Designing a nanobody against holo-[acyl-carrier-protein] synthase

The target is holo-[acyl-carrier-protein] synthase from Enterobacterales, the enzyme that attaches a phosphopantetheine arm to acyl carrier protein.

Target sequence: MSIIGIGTDIIEIDRIRKIFFQFGNKLAQKILSEKEWEKYIISLNKINFIAKKFAAKEAAVKALGTGINNGINFHQIEIYHDSLGKPNFCFLGNALKIFKEKRCKFAHISITDQKSYAYAIVILES

Starting nanobody: EVQLVESGGGVVQPGGSLRLSCAASGFTFSDFVMYWYRQAAGIERELIASIAKSGQTSYVDSVKGRFTISRDNSENTMYLQMNSLRAEDTGLYYCAAARVEMTDDYIRISLEYWGQGTLVTVSS

Folding the sequences together gives this model.
């Protein structure tokens, strides 16, 4: 068993806030899956919700070695929580294809935020 | 050289009004989203209002209905009309400008500029 990739991302929440004031829910639609959208709609802190998902998805694609670019988009990473509230995620579409090509078997994620920042780390293992 | 210069701050009694201005130079003003931020003592700067290139406005709940943001692209100037002022509105008011991009491929702020701030004091 070996580590195939590590990705981290930190985002200033105010940076998300600035974009959100411009685009509103269009920003959320760009970043969130349908399942994530349903939780977002009832969230009391929509900007924080978006910031955490953005950081998590950036970290995931960095671990994969790709970033968000040609052929890889935010909807190909879906963040969910298990019964204990622990964050998890899965790759979909082309991102999943690359995950399998690299012979990854396990993915680990941790997500946190402070007043000003959201942060995520992703580790991929074989 | 890019400059954003705020003016119009001062001392006002509760219930009063002030009009802030932000004069911009050194960039193509009409290409930027403009923002007002407020910073009370001991607190991080908070975004309170924005006006898009299109003129579309957004506000935080604490200022909705009392504050009006506007822009005049021919004068390279943004304004904040503040009515029904409260003690909690006291703070340093900053203007900011950002070029914000959201395409199929990325989401980013490509340029960002800040002013020095103008002080607003609401006291009885």
């Amino acid at each position: 068993m070996s580590i195939i990739g590590i990705g981290t991302d930190i985002i200033e929440i105010d940076r998300i806030r600035k974009i959100f004031f411009q685009f509103g829910n269009k920003l959320a639609q760009k970043i969130l899956s349908e399942k994530e959208w349903e939780k977002y709609i009832i969230s009391l802190n929509k900007i924080n919700f978006i910031a955490k998902k953005f950081a998590a998805k950036e970290a995931a694609v960095k671990a994969l070695g790709t970033g968000i670019n040609n052929g890889i988009n935010f909807h190909q990473i879906e963040i969910y929580h298990d019964s204990l509230g622990k964050p998890n995620f899965c790759f979909l579409g082309n991102a999943l294809k690359i995950f399998k090509e690299k012979r990854c078997k396990f993915a680990h994620i941790s997500i946190t935020d402070q007043k000003s920042y959201a942060y995520a780390i992703v580790i991929l293992e074989s | 050289e890019v400059q954003l210069v705020e003016s119009g701050g001062g001392v006002v009694q509760p219930g009063g009004s002030l009009r802030l201005s932000c004069a911009a130079s050194g960039f193509t003003f009409s290409d930027f989203v403009m923002y007002w931020y407020r910073q009370a003592a001991g607190i991080e700067r908070e975004l309170i209002a924005s006006i898009a290139k299109s003129g579309q406005t957004s506000y935080v709940d604490s200022v909705k209905g009392r504050f009006t943001i506007s822009r005049d692209n021919s004068e390279n100037t943004m304004y904040l009309q503040m009515n029904s002022l409260r003690a909690e509105d006291t703070g340093l008011y900053y203007c900011a400008a950002a070029r914000v991009e959201m395409t199929d491929d990325y989401i980013r702020i490509s340029l960002e500029y800040w002013g020095q701030g103008t002080l607003v004091t609401v006291s009885s």

The site is mostly helical. It combines hydrophobic target residues (Ile19, Phe21, Phe23, Leu27, Ile31) with charged and polar ones (Asp14, Arg15, Lys18, Gln22, Lys26, Lys30). Numbering runs sequentially along each chain, without an antibody scheme.

All structures and outcomes here are computed predictions, and none has been checked by experiment. Each mutant is made from and compared with the best design so far, called the parent sequence, and edits always refer to the nanobody.

Q: Assuming the T103I/I107Q/I109L mutant were built, would it bind the target better than the parent sequence?

A: Probably not; it is predicted to fall far short. In the parent's CDR3, Ile107 rests against target Ile19, Leu27, Lys30 and Ile31, while Ile109 meets target Arg15, Lys18 and Ile19. Binder Thr103 hydrogen-bonds through its backbone to target Lys30. The mutant cannot be placed reliably, so its contacts are unknown. Burying a polar glutamine among hydrophobic side chains is a plausible cost, though the other edits may contribute.

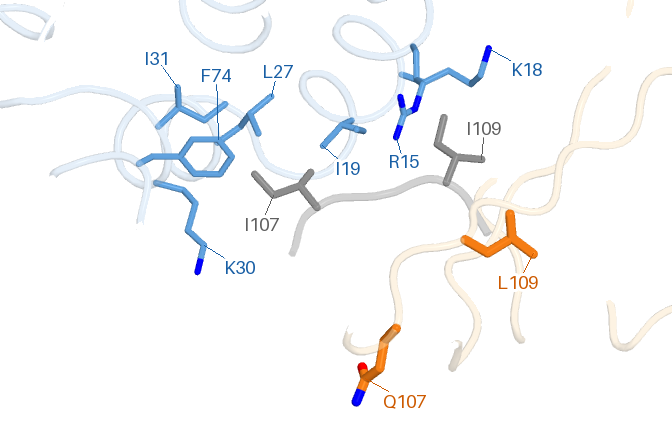
I107Q and I109L are overlaid on the parent's pose near target Lys18, Ile19 and Leu27, with old side chains gray, new ones orange and target residues blue. The close-ups each come from a single predicted structure, whose polar contacts are dashed; the text follows the consensus of the predictions, so the two can differ.

Q: Should I worry that V33S/V100I/M102W might harm binding?

A: No, it is predicted to enhance binding, and this mutant becomes the parent sequence. In CDR1, Ser33 hydrogen-bonds to target Gln22, which valine only pressed against. In CDR3, Ile100 keeps valine's contacts with target Ile19 and Phe23, and Trp102 keeps methionine's with target Phe23, Lys26, Leu27 and Lys30. Elsewhere, binder Tyr106 gains target Ile68, while binder Ile107 loses target Ile31. The new bond and fuller hydrophobic coverage may both help, but no edit can be credited alone.

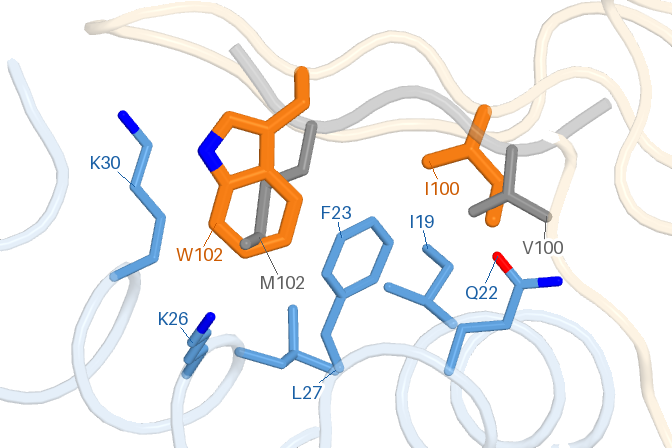
M102W and V100I are shown with target Ile19, Phe23, Lys26, Leu27 and Lys30.

Q: How does I51R/Y59W/D105Y change binding?

A: It leaves predicted binding about as it is, so the parent stays. In CDR2, Ile51 has no steady contact and its replacement arginine only grazes target Gln22. Binder position 59 skims target Phe21 with either ring. Binder Tyr105 settles against target loop residues Gly71 and Ile72, where aspartate made only faint contacts nearby. These positions seem peripheral, which may be why the added contact brings no clear gain.

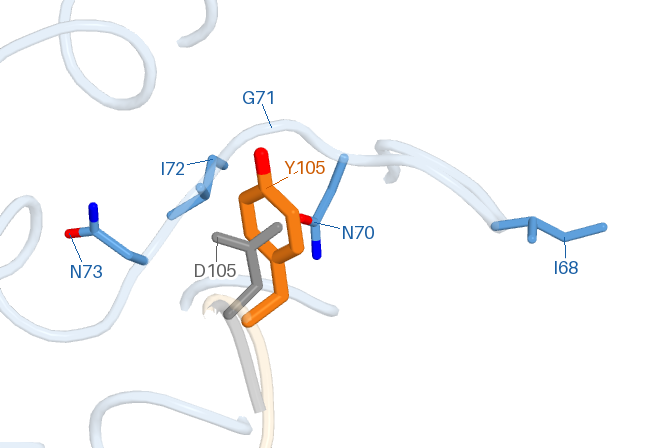
D105Y is shown beside target Ile68, Gly71, Ile72 and Asn73.

Q: If A52S/W102F/S110G were made, would it beat the parent sequence?

A: Probably not; it is predicted to bind less well and is set aside. Binder Phe102 keeps target Phe23 and Lys30 and picks up Ile19, but loses the tryptophan's reach to Lys26 and Leu27. Binder Ser52 only brushes target Gln22, where alanine sat snugly. Binder Gly110 adds a backbone hydrogen bond to target Arg15, while binder Tyr35 loses its bond to the backbone of target Lys18. The smaller ring may cover the site less well, although its effect is not isolated.

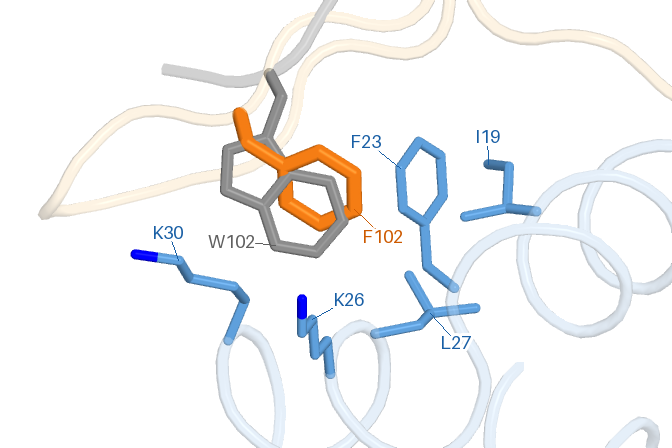
W102F is shown among target Ile19, Phe23, Lys26, Leu27 and Lys30.

Q: Should I worry that Y35L/W102Y/I109Q might harm binding?

A: Yes, binding is predicted to worsen greatly, and the parent is kept. No dependable pose emerges, so only the old contacts offer clues. Binder Tyr35 lies against target Lys18 and hydrogen-bonds to its backbone, a bond that leucine's side chain cannot make. Tyrosine offers less surface than binder Trp102, and glutamine at 109 would put a polar amide beside target Ile19. Any of these could matter.

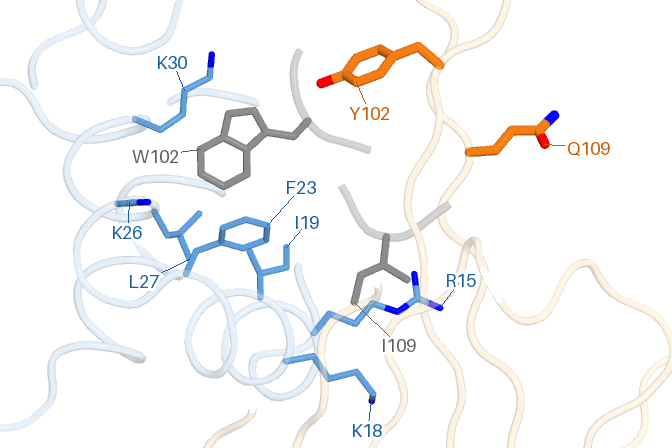
W102Y and I109Q are overlaid on the parent's pose near target Arg15, Ile19, Phe23 and Lys30.

Q: Briefly, what does S50R/Y59I/Y106E do to binding?

A: It severely erodes predicted binding and is discarded. In the parent, Ser50 sits against target Phe21, binder Tyr59 grazes the same ring, and binder Tyr106 rests on target Glu58 and Ile68. The mutant's placement is uncertain. Arginine may be too bulky for the serine's space, and glutamate at 106 would trade an aromatic surface for a negative charge near target Glu58.

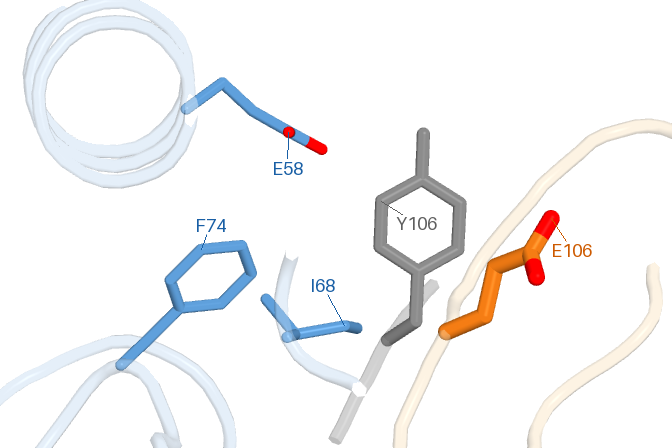
Y106E is shown with target Glu58, Ile68 and Phe74.

Q: Assuming Y35E/Y59N/I100F were built, would it outdo the parent sequence?

A: Probably not; its predicted binding is far worse, so the parent stands. There is no trustworthy pose to inspect. Glutamate might seem a good partner for target Lys18, but it removes the ring and hydroxyl that binder Tyr35 uses there. Phenylalanine at 100 may crowd target Ile19 and Phe23, where isoleucine fits. Binder Tyr59 hardly reaches target Phe21, making its replacement a less obvious cause.

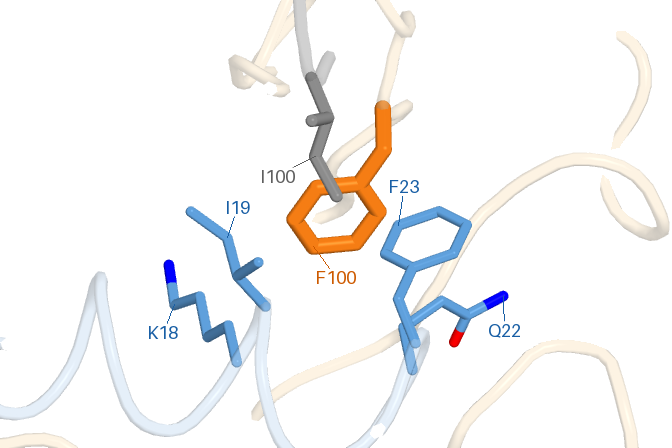
I100F is shown with target Lys18, Ile19, Gln22 and Phe23.

Q: Is there reason to worry about binding with S58N/I107V/L111R?

A: No, binding is expected to improve, and this mutant becomes the parent sequence. Binder Ile107 touches target Ile19 and Leu27, whereas the smaller valine also meets Lys30 and Ile31, perhaps because it lets the loop seat more closely. Binder Asn58 preserves serine's contact with target Phe21 and the hydrogen bond to that residue's backbone. Binder position 111 has no steady contact before or after. The contacts point toward valine, but the edits are not tested separately.

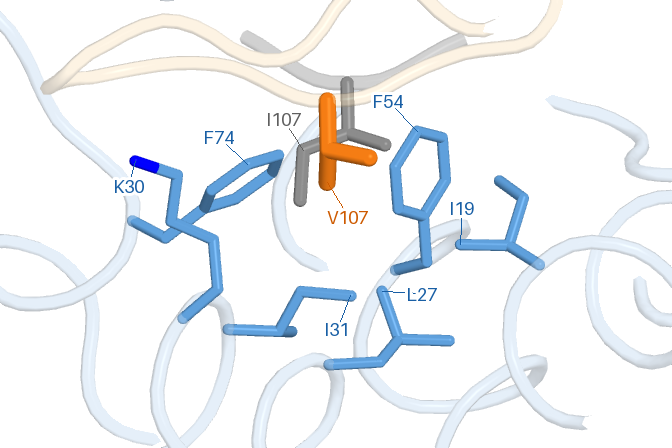
I107V is shown among target Ile19, Leu27, Lys30 and Ile31.

Q: In short, how does Y59L/I100L/D105N affect binding?

A: It weakens predicted binding and is not carried forward. In this parent, Asp105 lies against target Asn69 and Asn73, while asparagine makes only glancing contacts in that area. Binder Leu100 still meets target Ile19 and Phe23, and binder Leu59 still skims target Phe21. Elsewhere, binder Tyr106 loses target Phe74, and binder Val107 loses target Leu27 and Lys30. This suggests that conservative edits can loosen neighbouring parts of CDR3.

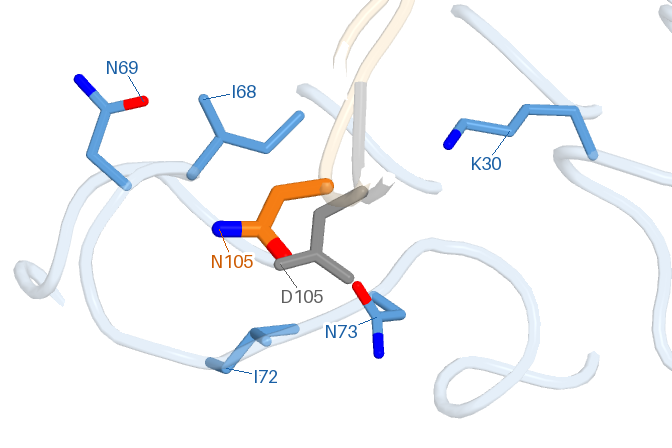
D105N is shown with target Lys30, Ile68, Asn69 and Asn73.

Q: Would Y35W/D105Y/V107I, if built, bind better than the parent sequence?

A: Probably not; it is predicted to fall short, and the parent remains. Binder Trp35 keeps tyrosine's packing and hydrogen bond with target Lys18. Binder Tyr105 holds target Asn73 but loses Asn69. Restoring isoleucine at 107 gives up target Ile19 and Leu27, keeps Lys30 and Ile31, and adds Phe74. That shift fits the idea that valine suits this space better, though the two larger rings could also be responsible.

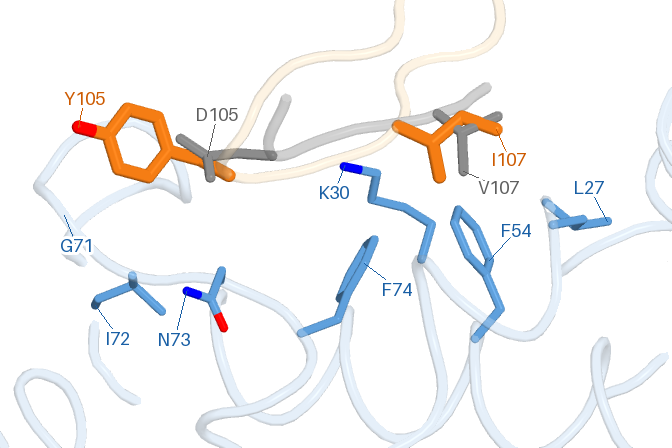
V107I and D105Y are shown with target Leu27, Lys30, Asn73 and Phe74.

Q: Should I be concerned about binding with W102F/S110G/E112N?

A: Yes, binding is predicted to be far worse, so the edits are dropped. Binder Glu112 forms salt bridges with target Arg15 and Lys18, despite lying near the target's acidic Glu12 and Asp14. Neutral asparagine hydrogen-bonds to target Asp14 and touches Lys18 but forfeits the bridges. Binder Phe102 again loses target Lys26 and Leu27, and binder Gly110 again bonds to target Arg15. The earlier mutant containing W102F/S110G suffers less, which hints that the charge matters, though its parent and third edit differ.

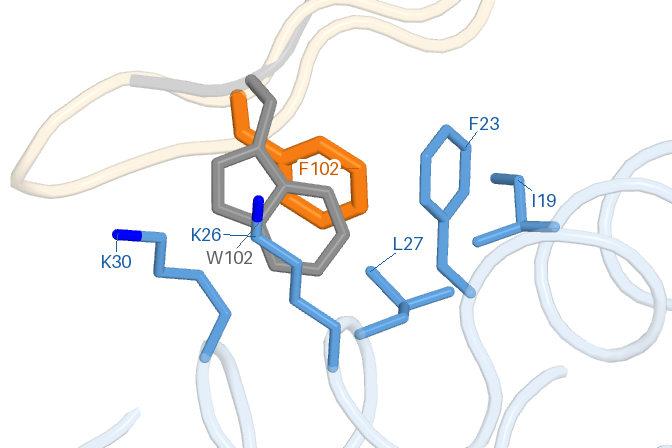
W102F is shown against target Phe23, Lys26, Leu27 and Lys30.

Q: How does S33T/I51L/D104G change binding?

A: It sharply erodes predicted binding, and the parent is retained. Binder Thr33 touches target Gln22 without serine's hydrogen bond, while binder Leu51 gains a backbone bond to that glutamine. Binder Gly104 keeps aspartate's backbone bond to target Lys30, and binder Val107 loses target Ile31. These modest changes do not explain so large a drop. One possibility is that glycine makes CDR3 too flexible.

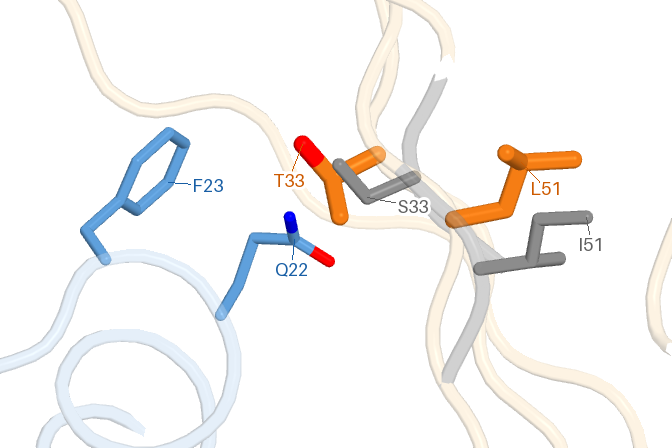
S33T and I51L are shown beside target Gln22 and Phe23.

Q: Assuming Y35R/I100L/E112Q were built, would it beat the parent sequence?

A: Probably not; it is expected to bind far less well and is set aside. Its position on the target is unresolved. Arginine at 35 would bring a positive charge beside target Lys18, just as glutamine at 112 removes the negative charge that pairs with target Lys18 and Arg15. That combination plausibly hurts. Leucine at 100 keeps its contacts with target Ile19 and Phe23 in an earlier mutant, but may still contribute.

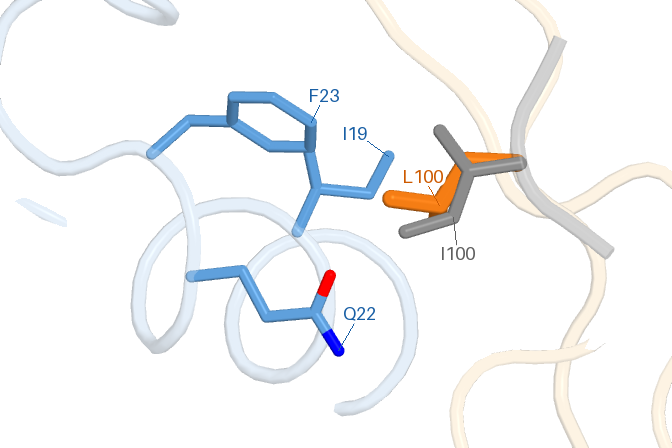
I100L is overlaid on the parent's pose near target Ile19, Gln22 and Phe23.

Q: Should I worry that E101Y/S110G/E112N might harm binding?

A: Yes, a large loss is predicted, and the parent stays. Binder position 101 makes no steady contact either way, and binder Gly110 only brushes target Arg15. Binder Asn112 hydrogen-bonds to target Glu12 and touches Lys18, again without glutamate's salt bridges. Binder Tyr35 also loses its bond to target Lys18, and binder Val107 loses target Ile19. With binder Trp102 intact this time, the case for needing Glu112 grows, although S110G accompanies E112N in both mutants.

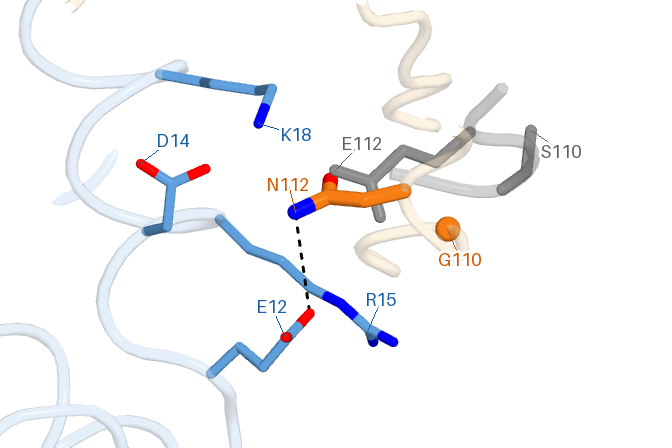
E112N and S110G are shown with target Glu12, Asp14, Arg15 and Lys18.

Q: Briefly, what does Y35S/D105T/V107L do to binding?

A: It greatly weakens predicted binding and is not kept. No reliable complex is available to show why. Serine has a hydroxyl but is probably too short to reach the backbone of target Lys18 as binder Tyr35 does. Leucine at 107 may fit poorly between target Ile19 and Leu27, and threonine at 105 may disturb the contacts with target Asn69 and Asn73.

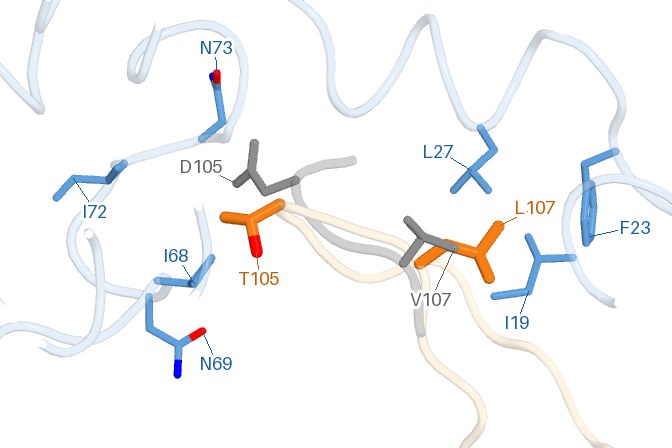
V107L and D105T are overlaid on the parent's pose near target Ile19, Leu27, Asn69 and Asn73.

Q: If Y35F/Y59W/W102L were made, would it outdo the parent sequence?

A: Probably not; its predicted binding falls far short, so the parent stands. Binder Phe35 still rests on target Lys18 but lacks the hydroxyl for the hydrogen bond. Binder Leu102 retains target Phe23 and Lys30 while losing Lys26 and Leu27, and binder Trp59 only skims target Phe21, as tyrosine does. Binder Asp104 trades its backbone bond to target Lys30 for a salt bridge. The losses at 35 and 102 are the likeliest causes, in unknown proportion.

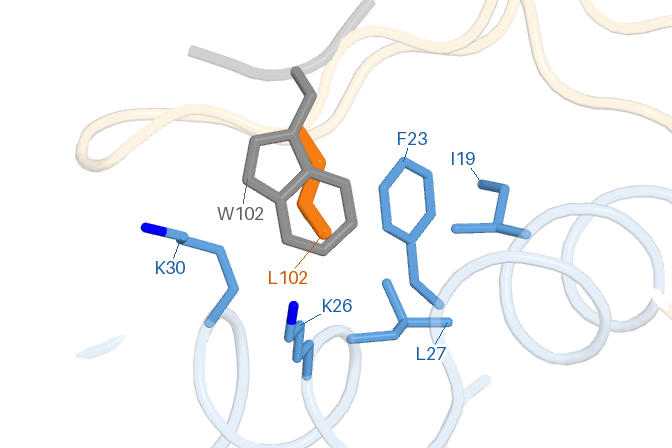
W102L is shown with target Ile19, Phe23, Lys26, Leu27 and Lys30.

The best design overall carries V33S/S58N/V100I/M102W/I107V/L111R. It is predicted to bind far better than the starting nanobody, and its interface is modelled with confidence.

Final nanobody: EVQLVESGGGVVQPGGSLRLSCAASGFTFSDFSMYWYRQAAGIERELIASIAKSGQTNYVDSVKGRFTISRDNSENTMYLQMNSLRAEDTGLYYCAAARIEWTDDYVRISREYWGQGTLVTVSS

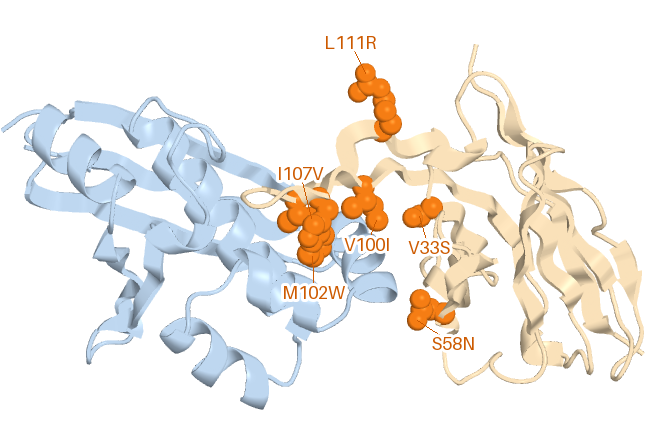
The whole final complex is shown with the target pale blue, the binder pale orange and the side chains that differ from the start as orange spheres.

Because the edits come in groups, the preference at each position is an inference. Over the target's hydrophobic patch of Ile19, Phe23, Leu27 and Ile31, the predictions favor a closely fitted CDR3, with a broad tryptophan at 102, a compact valine at 107 and isoleucines at 100 and 109. The binder's backbone at 103 and 104 holds target Lys30, while binder Asp105 and Tyr106 cover the target's Ile68 to Phe74 stretch.

Around target Lys18, they favor a ring that can also donate a hydrogen bond at binder position 35, preferably tyrosine, and a glutamate at 112 that also pairs with target Arg15. Binder Tyr37, never edited, bonds to target Asp14 and Lys18. Near target Phe21 and Gln22, the favored binder residues are small or polar: Ser33, Ser50, Ala52 and Asn58.

The predictions argue against shrinking binder residue 102, replacing Tyr35, neutralizing Glu112 or putting polar side chains at 107 and 109. Arginine at 50, glycine at 104 and glutamate at 106 are also suspect, each on the evidence of one mutant, and extra bulk at binder positions 51, 59 and 105 brings no predicted gain.